Minibinder design against a Thermoprotei tRNA methyltransferase

The target was tRNA (pseudouridine(54)-N(1))-methyltransferase from Thermoprotei.

Target sequence: MRYIVLVVDNIGFFIDRTSVLSRCVSAAIFLSHNLRGDVIFRIFVRDGEYLITFKPTSLRNVRADEQSMGGILKKAYKAMARSIVKTKKIHHGVVLARKSFIAALKRPPETLLLYEASNGKDLRNIKLSGKYNNILYVLSSNLKYTSFEVEYFISHDFIPISVSVSPVSIDARIVLFNNEMDRRGI

Starting binder sequence: MKVEEILKKAEKALKEGDDDKALKLFEEFVKQFKDSKDYFLHRIKAIDVVRKYFPKRDLLVKVLKL

Structure prediction before any mutation:
Amino acid sequence: MRYIVLVVDNIGFFIDRTSVLSRCVSAAIFLSHNLRGDVIFRIFVRDGEYLITFKPTSLRNVRADEQSMGGILKKAYKAMARSIVKTKKIHHGVVLARKSFIAALKRPPETLLLYEASNGKDLRNIKLSGKYNNILYVLSSNLKYTSFEVEYFISHDFIPISVSVSPVSIDARIVLFNNEMDRRGI
Amino acid sequence: MKVEEILKKAEKALKEGDDDKALKLFEEFVKQFKDSKDYFLHRIKAIDVVRKYFPKRDLLVKVLKL
Repeated sequence: MRYIVLVVDNIGFFIDRTSVLSRCVSAAIFLSHNLRGDVIFRIFVRDGEYLITFKPTSLRNVRADEQSMGGILKKAYKAMARSIVKTKKIHHGVVLARKSFIAALKRPPETLLLYEASNGKDLRNIKLSGKYNNILYVLSSNLKYTSFEVEYFISHDFIPISVSVSPVSIDARIVLFNNEMDRRGI
Repeated sequence: MKVEEILKKAEKALKEGDDDKALKLFEEFVKQFKDSKDYFLHRIKAIDVVRKYFPKRDLLVKVLKL
């Protein structure tokens, strides 16, 4: 399983950067003619501590187009703007909940732990052999992290990585991450 | 030119190792279709074509920046 976690500052990202988020969802879970059944995509919102989870095996009837995904993201925005506290099904396969940062990074045992860092090691040069059945890949919208988040990464042996030395958008980083895992047969 | 035709030509260029021709075809693809209502799906298809031709990682990054 691949767990991809995008960290954003606030709910405004869902309205102001809708096309970026739509491309992130697409990069994480969509292929030309199918869905990535081995990927769970999560968006963690720092302000208010919201978690939006996309499960591709349940995303039937969702077209891989920006307009359809934009509607789902707008619905999530409206629910967060109303400050709901209970778990809500935004769409089939899309769940909104109140969760801490630590809870947003929940993973099974034997998970390889990675985060995208400006000074991270090139992912192509990192040996990913070992007995990991799962991968957790965390990236923030601006590649910056709070001191709490950095302390969490260090204390849990997260590996700082980079998928590209050149500046690319966060949706492109998700494409490059998935492509490297596909090339390695993971 | 239709989306499928331009992507087919781009893939042929990739198979022949002509990265400059392939990149020009992807640039023309973006120029022609970026305002299409279906562009999002077309872009996913274009990315699928270029990513299959590893080790062309630099070309994939260039296409993603378009």

Every structure and effect described here came from structure prediction, and binding was never measured.

Design 1. The binder's phenylalanine 40 was changed to methionine and leucine 60 to tyrosine, and the modelled interface deteriorated. Phe40 had rested against the target's Ser22, Arg23, Ser26 and Ala64 to Glu66, and Leu60 against its Leu176 and Asn179. The variant could not be placed reliably, leaving the effect of each swap unclear. The starting binder remained the running best.

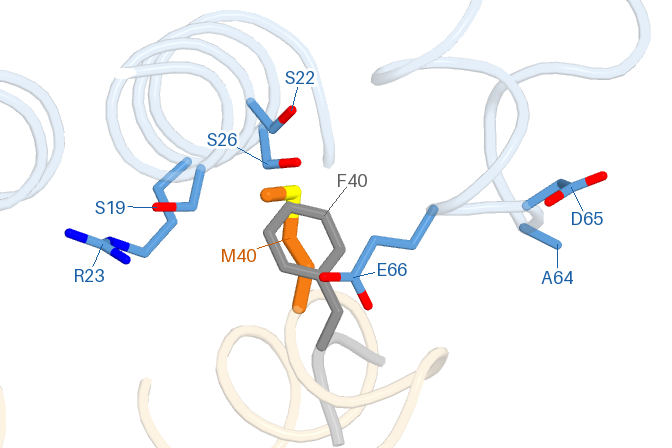
Phenylalanine 40 to methionine near the target's Ser22, Arg23, Ser26 and Ala64 to Glu66, with the old side chain gray, the new one orange and target residues blue. Each close-up shows one of several predicted models, with close polar atoms joined by dashes; the discussion ignores those that don't recur across predictions.

Design 2. With aspartate 38 changed to asparagine and phenylalanine 40 to leucine, predicted affinity increased. Leu40 reached the same target residues as the larger ring, while position 38 went from grazing the target's Arg63 to grazing its Asp65. The binder's Leu41 gained a backbone-to-backbone hydrogen bond with target Ala64, and its Arg43 now lay against target Arg23. Leucine may have let the helix settle closer, though neither swap was tested alone. This became the running best.

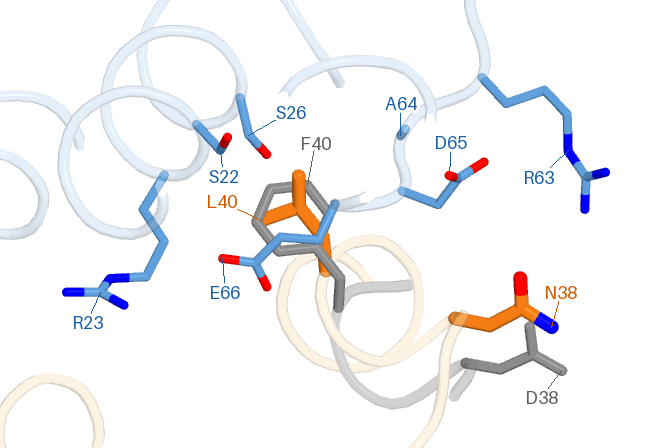
Phenylalanine 40 to leucine and aspartate 38 to asparagine, with the target's Ser22, Arg23, Ser26 and Arg63 to Glu66.

Design 3. Isoleucine 44 went to leucine, aspartate 48 to lysine and arginine 51 to methionine, and computed binding fell sharply. Ile44 had touched the target's Ser26, Leu31 and Ser32, Asp48 had hydrogen-bonded to that same Ser32, and Arg51 had formed a salt bridge with target Asp182. No dependable placement emerged. Lysine cannot accept hydrogen bonds as aspartate does, which may have contributed. The swaps were dropped.

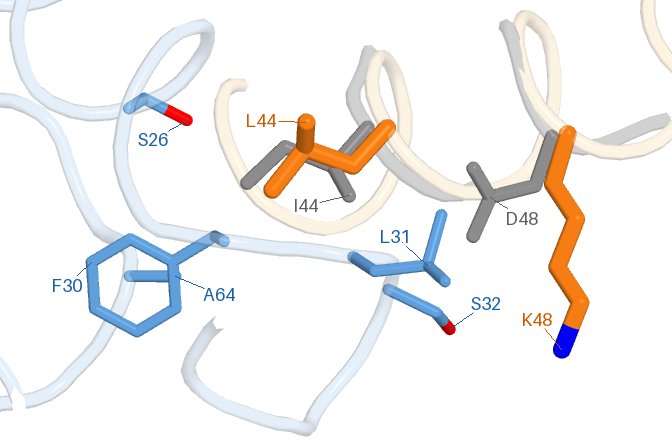
Isoleucine 44 to leucine and aspartate 48 to lysine, beside the target's Ser26, Leu31 and Ser32.

Design 4. The swaps were arginine 51 to serine, valine 61 to isoleucine and lysine 65 to glutamine, and the modelled interface improved. Arg51 had paired with the target's Asp182 but also sat near its positively charged Arg36. Ser51 had neither interaction, and its backbone hydrogen-bonded to target Asn179. Ile61 and Gln65 kept their predecessors' contacts with target Leu176 and Val168, respectively. The salt bridge was apparently dispensable, perhaps because repulsion had offset it. All three swaps entered the running best.

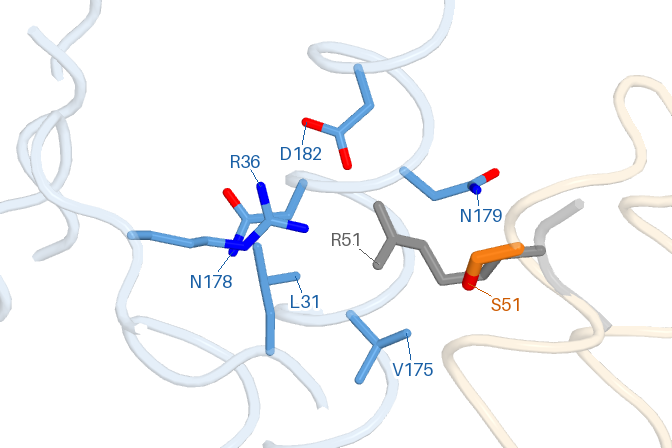
Arginine 51 to serine, with the target's Arg36, Asn179 and Asp182.

Design 5. Changing leucine 41 to threonine left predicted affinity essentially unchanged. The backbone hydrogen bond to the target's Ala64 survived, the threonine side chain added another to that residue's backbone, and binder Ile44 came to touch it too. Extra contacts thus brought no clear benefit, possibly because a polar group must shed water to bond. Leu41 stayed.

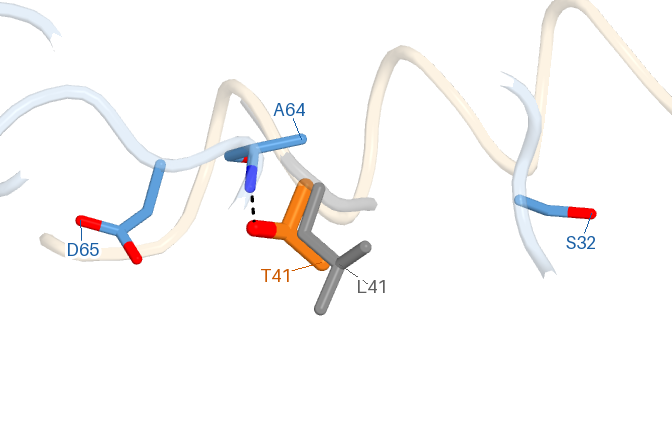
Leucine 41 to threonine, near the target's Ser32, Ala64 and Asp65.

Design 6. When leucine 60 became tyrosine and isoleucine 61 became glutamine, computed binding went down steeply. Both original residues, in the binder's fourth helix, had covered the target's Leu176, and the variant's position on the target was uncertain. A bulky ring and a polar amide plausibly suited this nonpolar patch poorly. The running best stood.

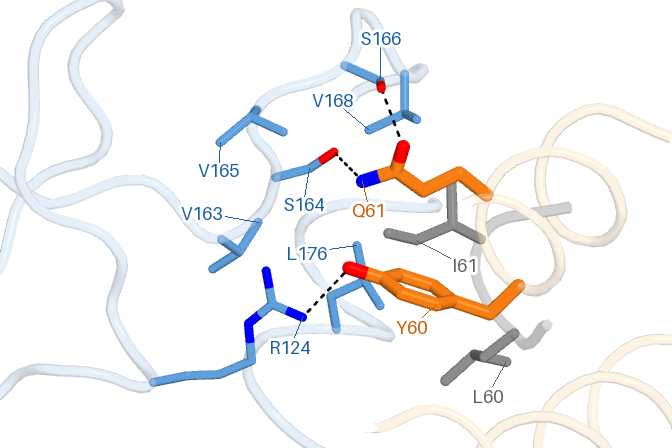
Leucine 60 to tyrosine and isoleucine 61 to glutamine, with the target's Val163 to Ser166, Val168 and Leu176.

Design 7. Isoleucine 44 was swapped to threonine, lysine 45 to methionine and aspartate 48 to isoleucine. Predicted affinity decreased. Thr44 hydrogen-bonded to the target's Ser26 but gave up the packing on its Leu31 and Ser32. Met45 lost the lysine's contact with Ser32, and Ile48 leaned on Leu31 and Ser32 without the aspartate's hydrogen bond. This target loop seemed to prefer the original arrangement of polar and nonpolar groups, which was retained.

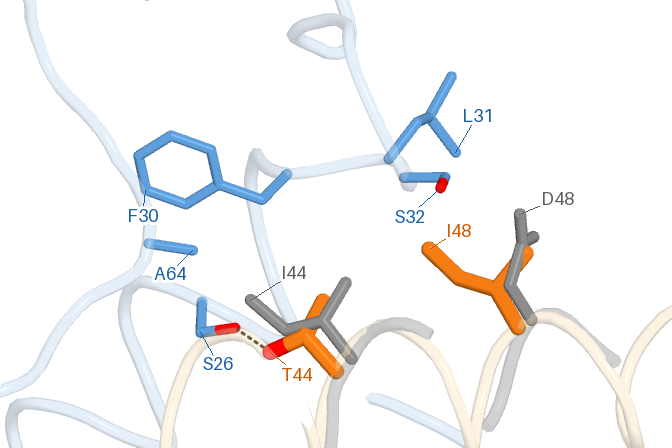
Isoleucine 44 to threonine and aspartate 48 to isoleucine, facing the target's Ser26, Leu31 and Ser32.

Design 8. Lysine 37 to arginine, together with leucine 60 to valine, made the modelled interface deteriorate markedly. Lys37 had only brushed the target's Asp65 and Glu66, whereas Arg37 hydrogen-bonded to its Gln67. Val60, however, scarcely reached target Leu176 and Asn179, where leucine had been well seated. The lost packing probably outweighed the new bond, and neither swap was kept.

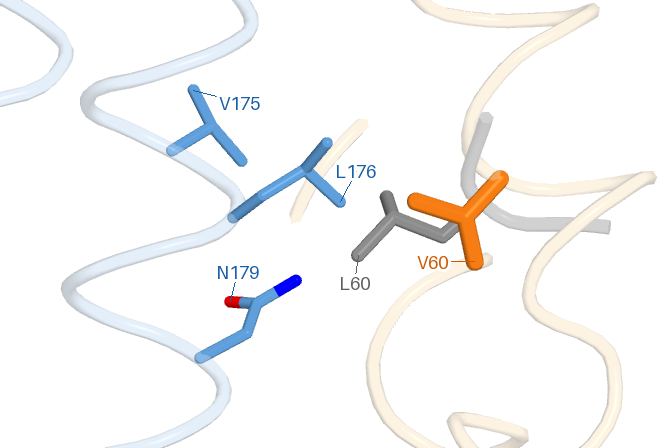
Leucine 60 to valine, opposite the target's Val175, Leu176 and Asn179.

Design 9. Phenylalanine 54 became leucine, arginine 57 lysine and leucine 64 valine, and predicted affinity decreased greatly. Phe54 had lain on the target's Asn179, Asp182 and Arg183. Arg57 had touched target Arg124 and Leu176 and hydrogen-bonded to the backbone of Val163, while Leu64 had covered target Ala172, Val175 and Leu176. Each replacement was smaller, so lost packing was a plausible cause, but the predicted complex was too uncertain to show it. The running best was unchanged.

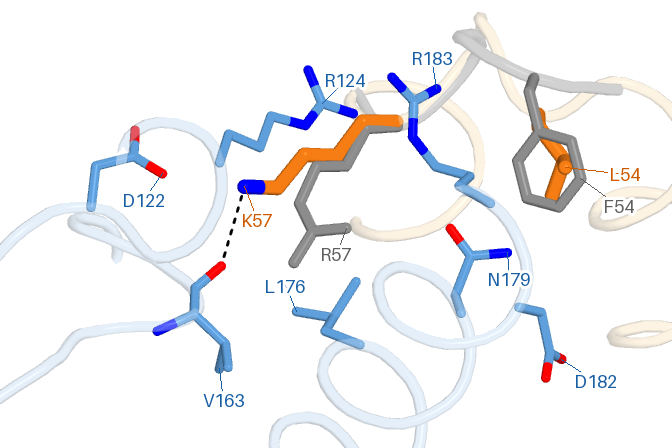
Arginine 57 to lysine and phenylalanine 54 to leucine, with the target's Arg124, Val163, Asn179, Asp182 and Arg183.

Design 10. In a binder loop, aspartate 35 was changed to asparagine and serine 36 to aspartate, and computed binding went up substantially. Neither position held a stable contact with the target before or after, so contacts did not explain the gain. Moving the negative charge might have altered the loop leading toward the third helix. Both swaps joined the running best.

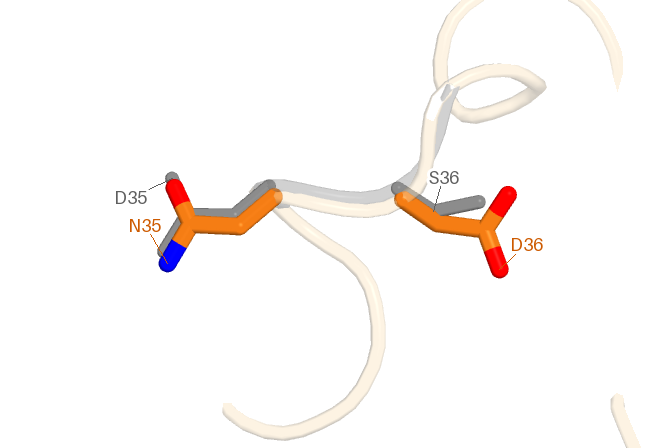
Aspartate 35 to asparagine and serine 36 to aspartate, with no target residue near enough to draw.

Design 11. Leucine 40 was returned to phenylalanine and arginine 57 changed to asparagine. The modelled interface deteriorated badly. Phe40 picked up the target's Ser26 and Phe30 but left its Arg23, and the short Asn57 lost the arginine's hold on target Arg124 and Val163. Other contacts shifted: binder Phe54 moved from target Asp182 and Arg183 to Leu176, and binder Ile47 came off target Val175. The binder may have been reseated as a whole. Both swaps were discarded.

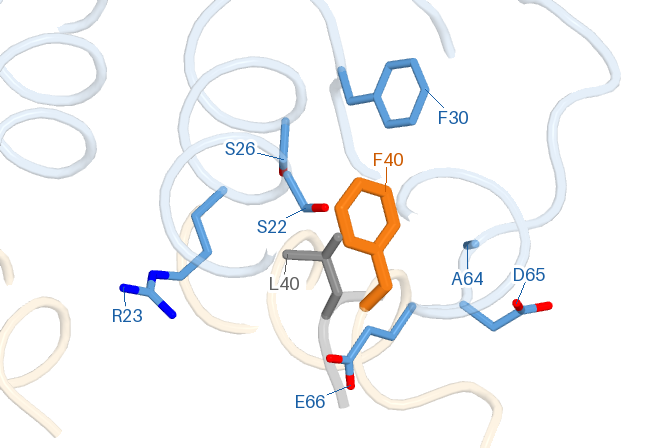
Leucine 40 to phenylalanine, among the target's Ser22, Arg23, Ser26, Phe30, Ala64 and Asp65.

Design 12. Swapping isoleucine 44 to valine, phenylalanine 54 to methionine and leucine 64 to alanine caused a large decrease in predicted affinity. The original residues had covered separate target patches, around Leu31, Arg183 and Val175, respectively. The variant had no trustworthy docked position, perhaps because all three patches lost nonpolar bulk at once. It was set aside.

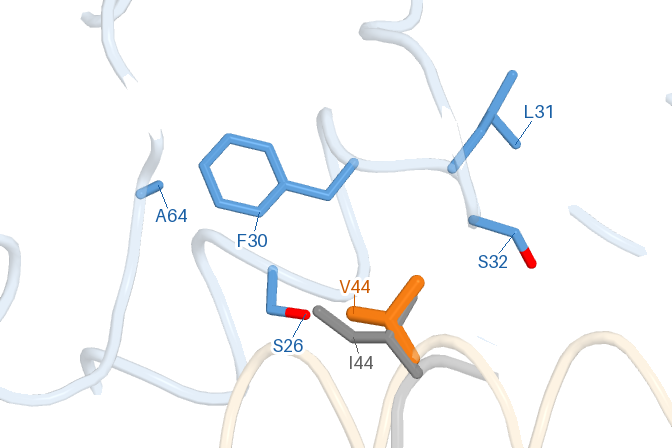
Isoleucine 44 to valine, next to the target's Ser26, Leu31 and Ser32.

Design 13. Lysine 37 went to leucine and arginine 43 to glutamate, and computed binding went far down. Lys37 had made no lasting target contact, but Arg43 had formed a salt bridge with the target's Asp171 while lying against its Arg23. No reliable complex was predicted. Glutamate might have suited Arg23, but it would have repelled Asp171, which suggested that the salt bridge mattered more. The running best stayed.

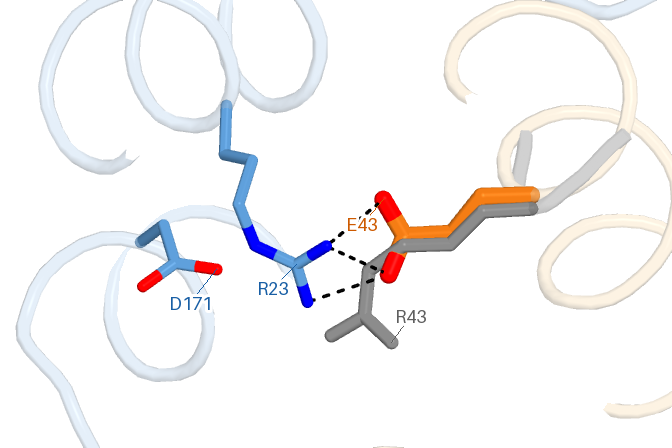
Arginine 43 to glutamate, with the target's Arg23 and Asp171.

Design 14. The single swap of leucine 14 to isoleucine improved the modelled interface. This position, in the binder's first helix, had no persistent target contact with either side chain, so any effect was presumably indirect, perhaps through the binder's own packing. Ile14 was carried into the running best.

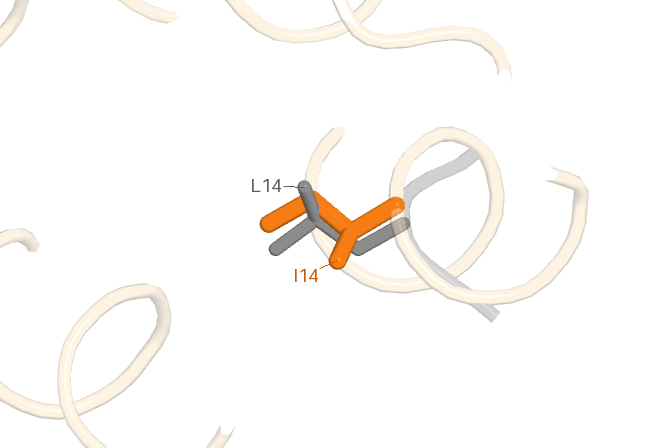
Leucine 14 to isoleucine, too far from the target for any of its residues to appear.

Design 15. With leucine 40 changed to phenylalanine and isoleucine 44 to leucine, predicted affinity dropped sharply. Phe40 touched the same target residues as Leu40, but Leu44 kept only the target's Ser26 and lost its Leu31. The backbone bond between binder Leu41 and target Ala64 disappeared, as did binder Ile47's contact with target Val175. That bond had first appeared alongside Leu40, hinting that the ring hindered close approach. Neither swap was adopted.

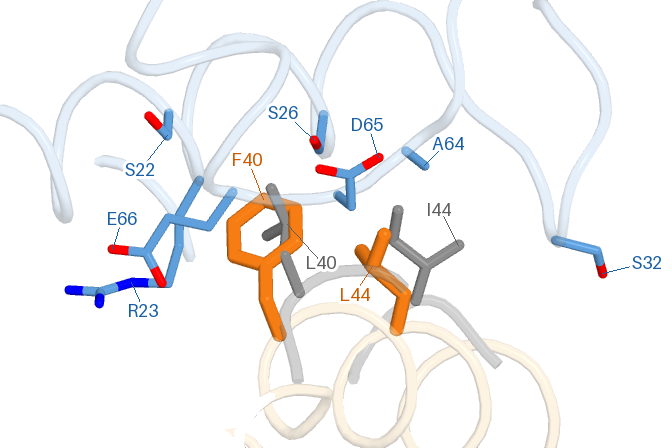
Leucine 40 to phenylalanine and isoleucine 44 to leucine, with the target's Ser22, Arg23, Ser26, Ser32 and Ala64 to Glu66.

Design 16. Serine 51 became asparagine and arginine 57 became tyrosine, and the modelled interface deteriorated severely. Asn51 bonded to the target's Asn179 through its side chain, where Ser51 had used its backbone. Tyr57 kept the contacts with target Arg124 and Val163, added Leu176 and removed a like-charge pairing. These contacts did not account for the loss. The running best held.

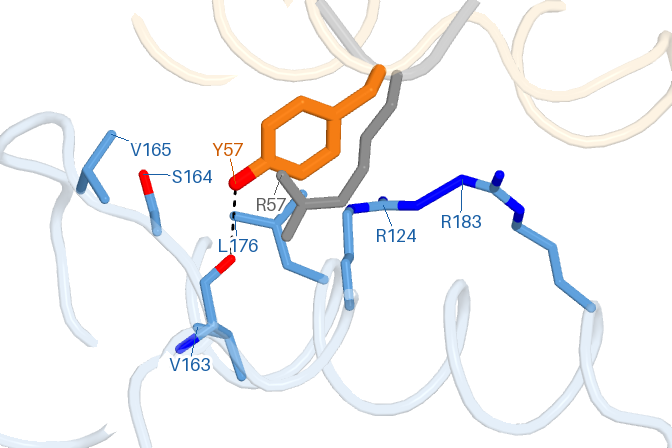
Arginine 57 to tyrosine, with the target's Arg124, Val163 and Leu176.

The best binder overall was design 14, which combined the swaps of designs 2, 4, 10 and 14. Its interface was confidently modelled, and its predicted affinity was far above that of the start.

Final binder sequence: MKVEEILKKAEKAIKEGDDDKALKLFEEFVKQFKNDKNYLLHRIKAIDVVSKYFPKRDLLIKVLQL

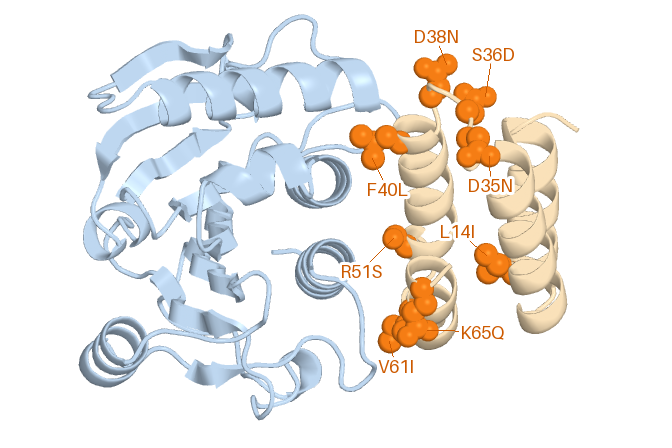
The final complex, with the target pale blue, the binder pale orange and side chains that differ from the start as orange spheres.

The predictions favored an interface carried by the binder's third and fourth helices, although most swaps came in groups, so single-position preferences remained inferences. In the third helix, they favored leucine at 40 against the target's Ser22, Arg23 and Ala64 to Glu66, arginine at 43 for target Asp171, isoleucine at 44 on target Leu31, and aspartate at 48 to hydrogen-bond with target Ser32. Position 41 bonded through its backbone and accepted leucine or threonine, while a small serine sufficed at 51.

Beyond that helix, they favored phenylalanine at 54 on target Asp182 and Arg183, and arginine at 57 reaching the backbone of target Val163. Full-sized aliphatic residues, the binder's Leu60, Ile61 and Leu64, covered the patch around target Leu176, with Gln65 on target Val168. Away from the target, Ile14 and the pair Asn35 and Asp36 were also preferred.

The predictions argued against aromatic rings at 40 or 60, charge reversal at 43 or 48, replacement of Ile44 or Arg57, smaller residues at 54, 60 or 64, and trading nonpolar packing for an extra hydrogen bond.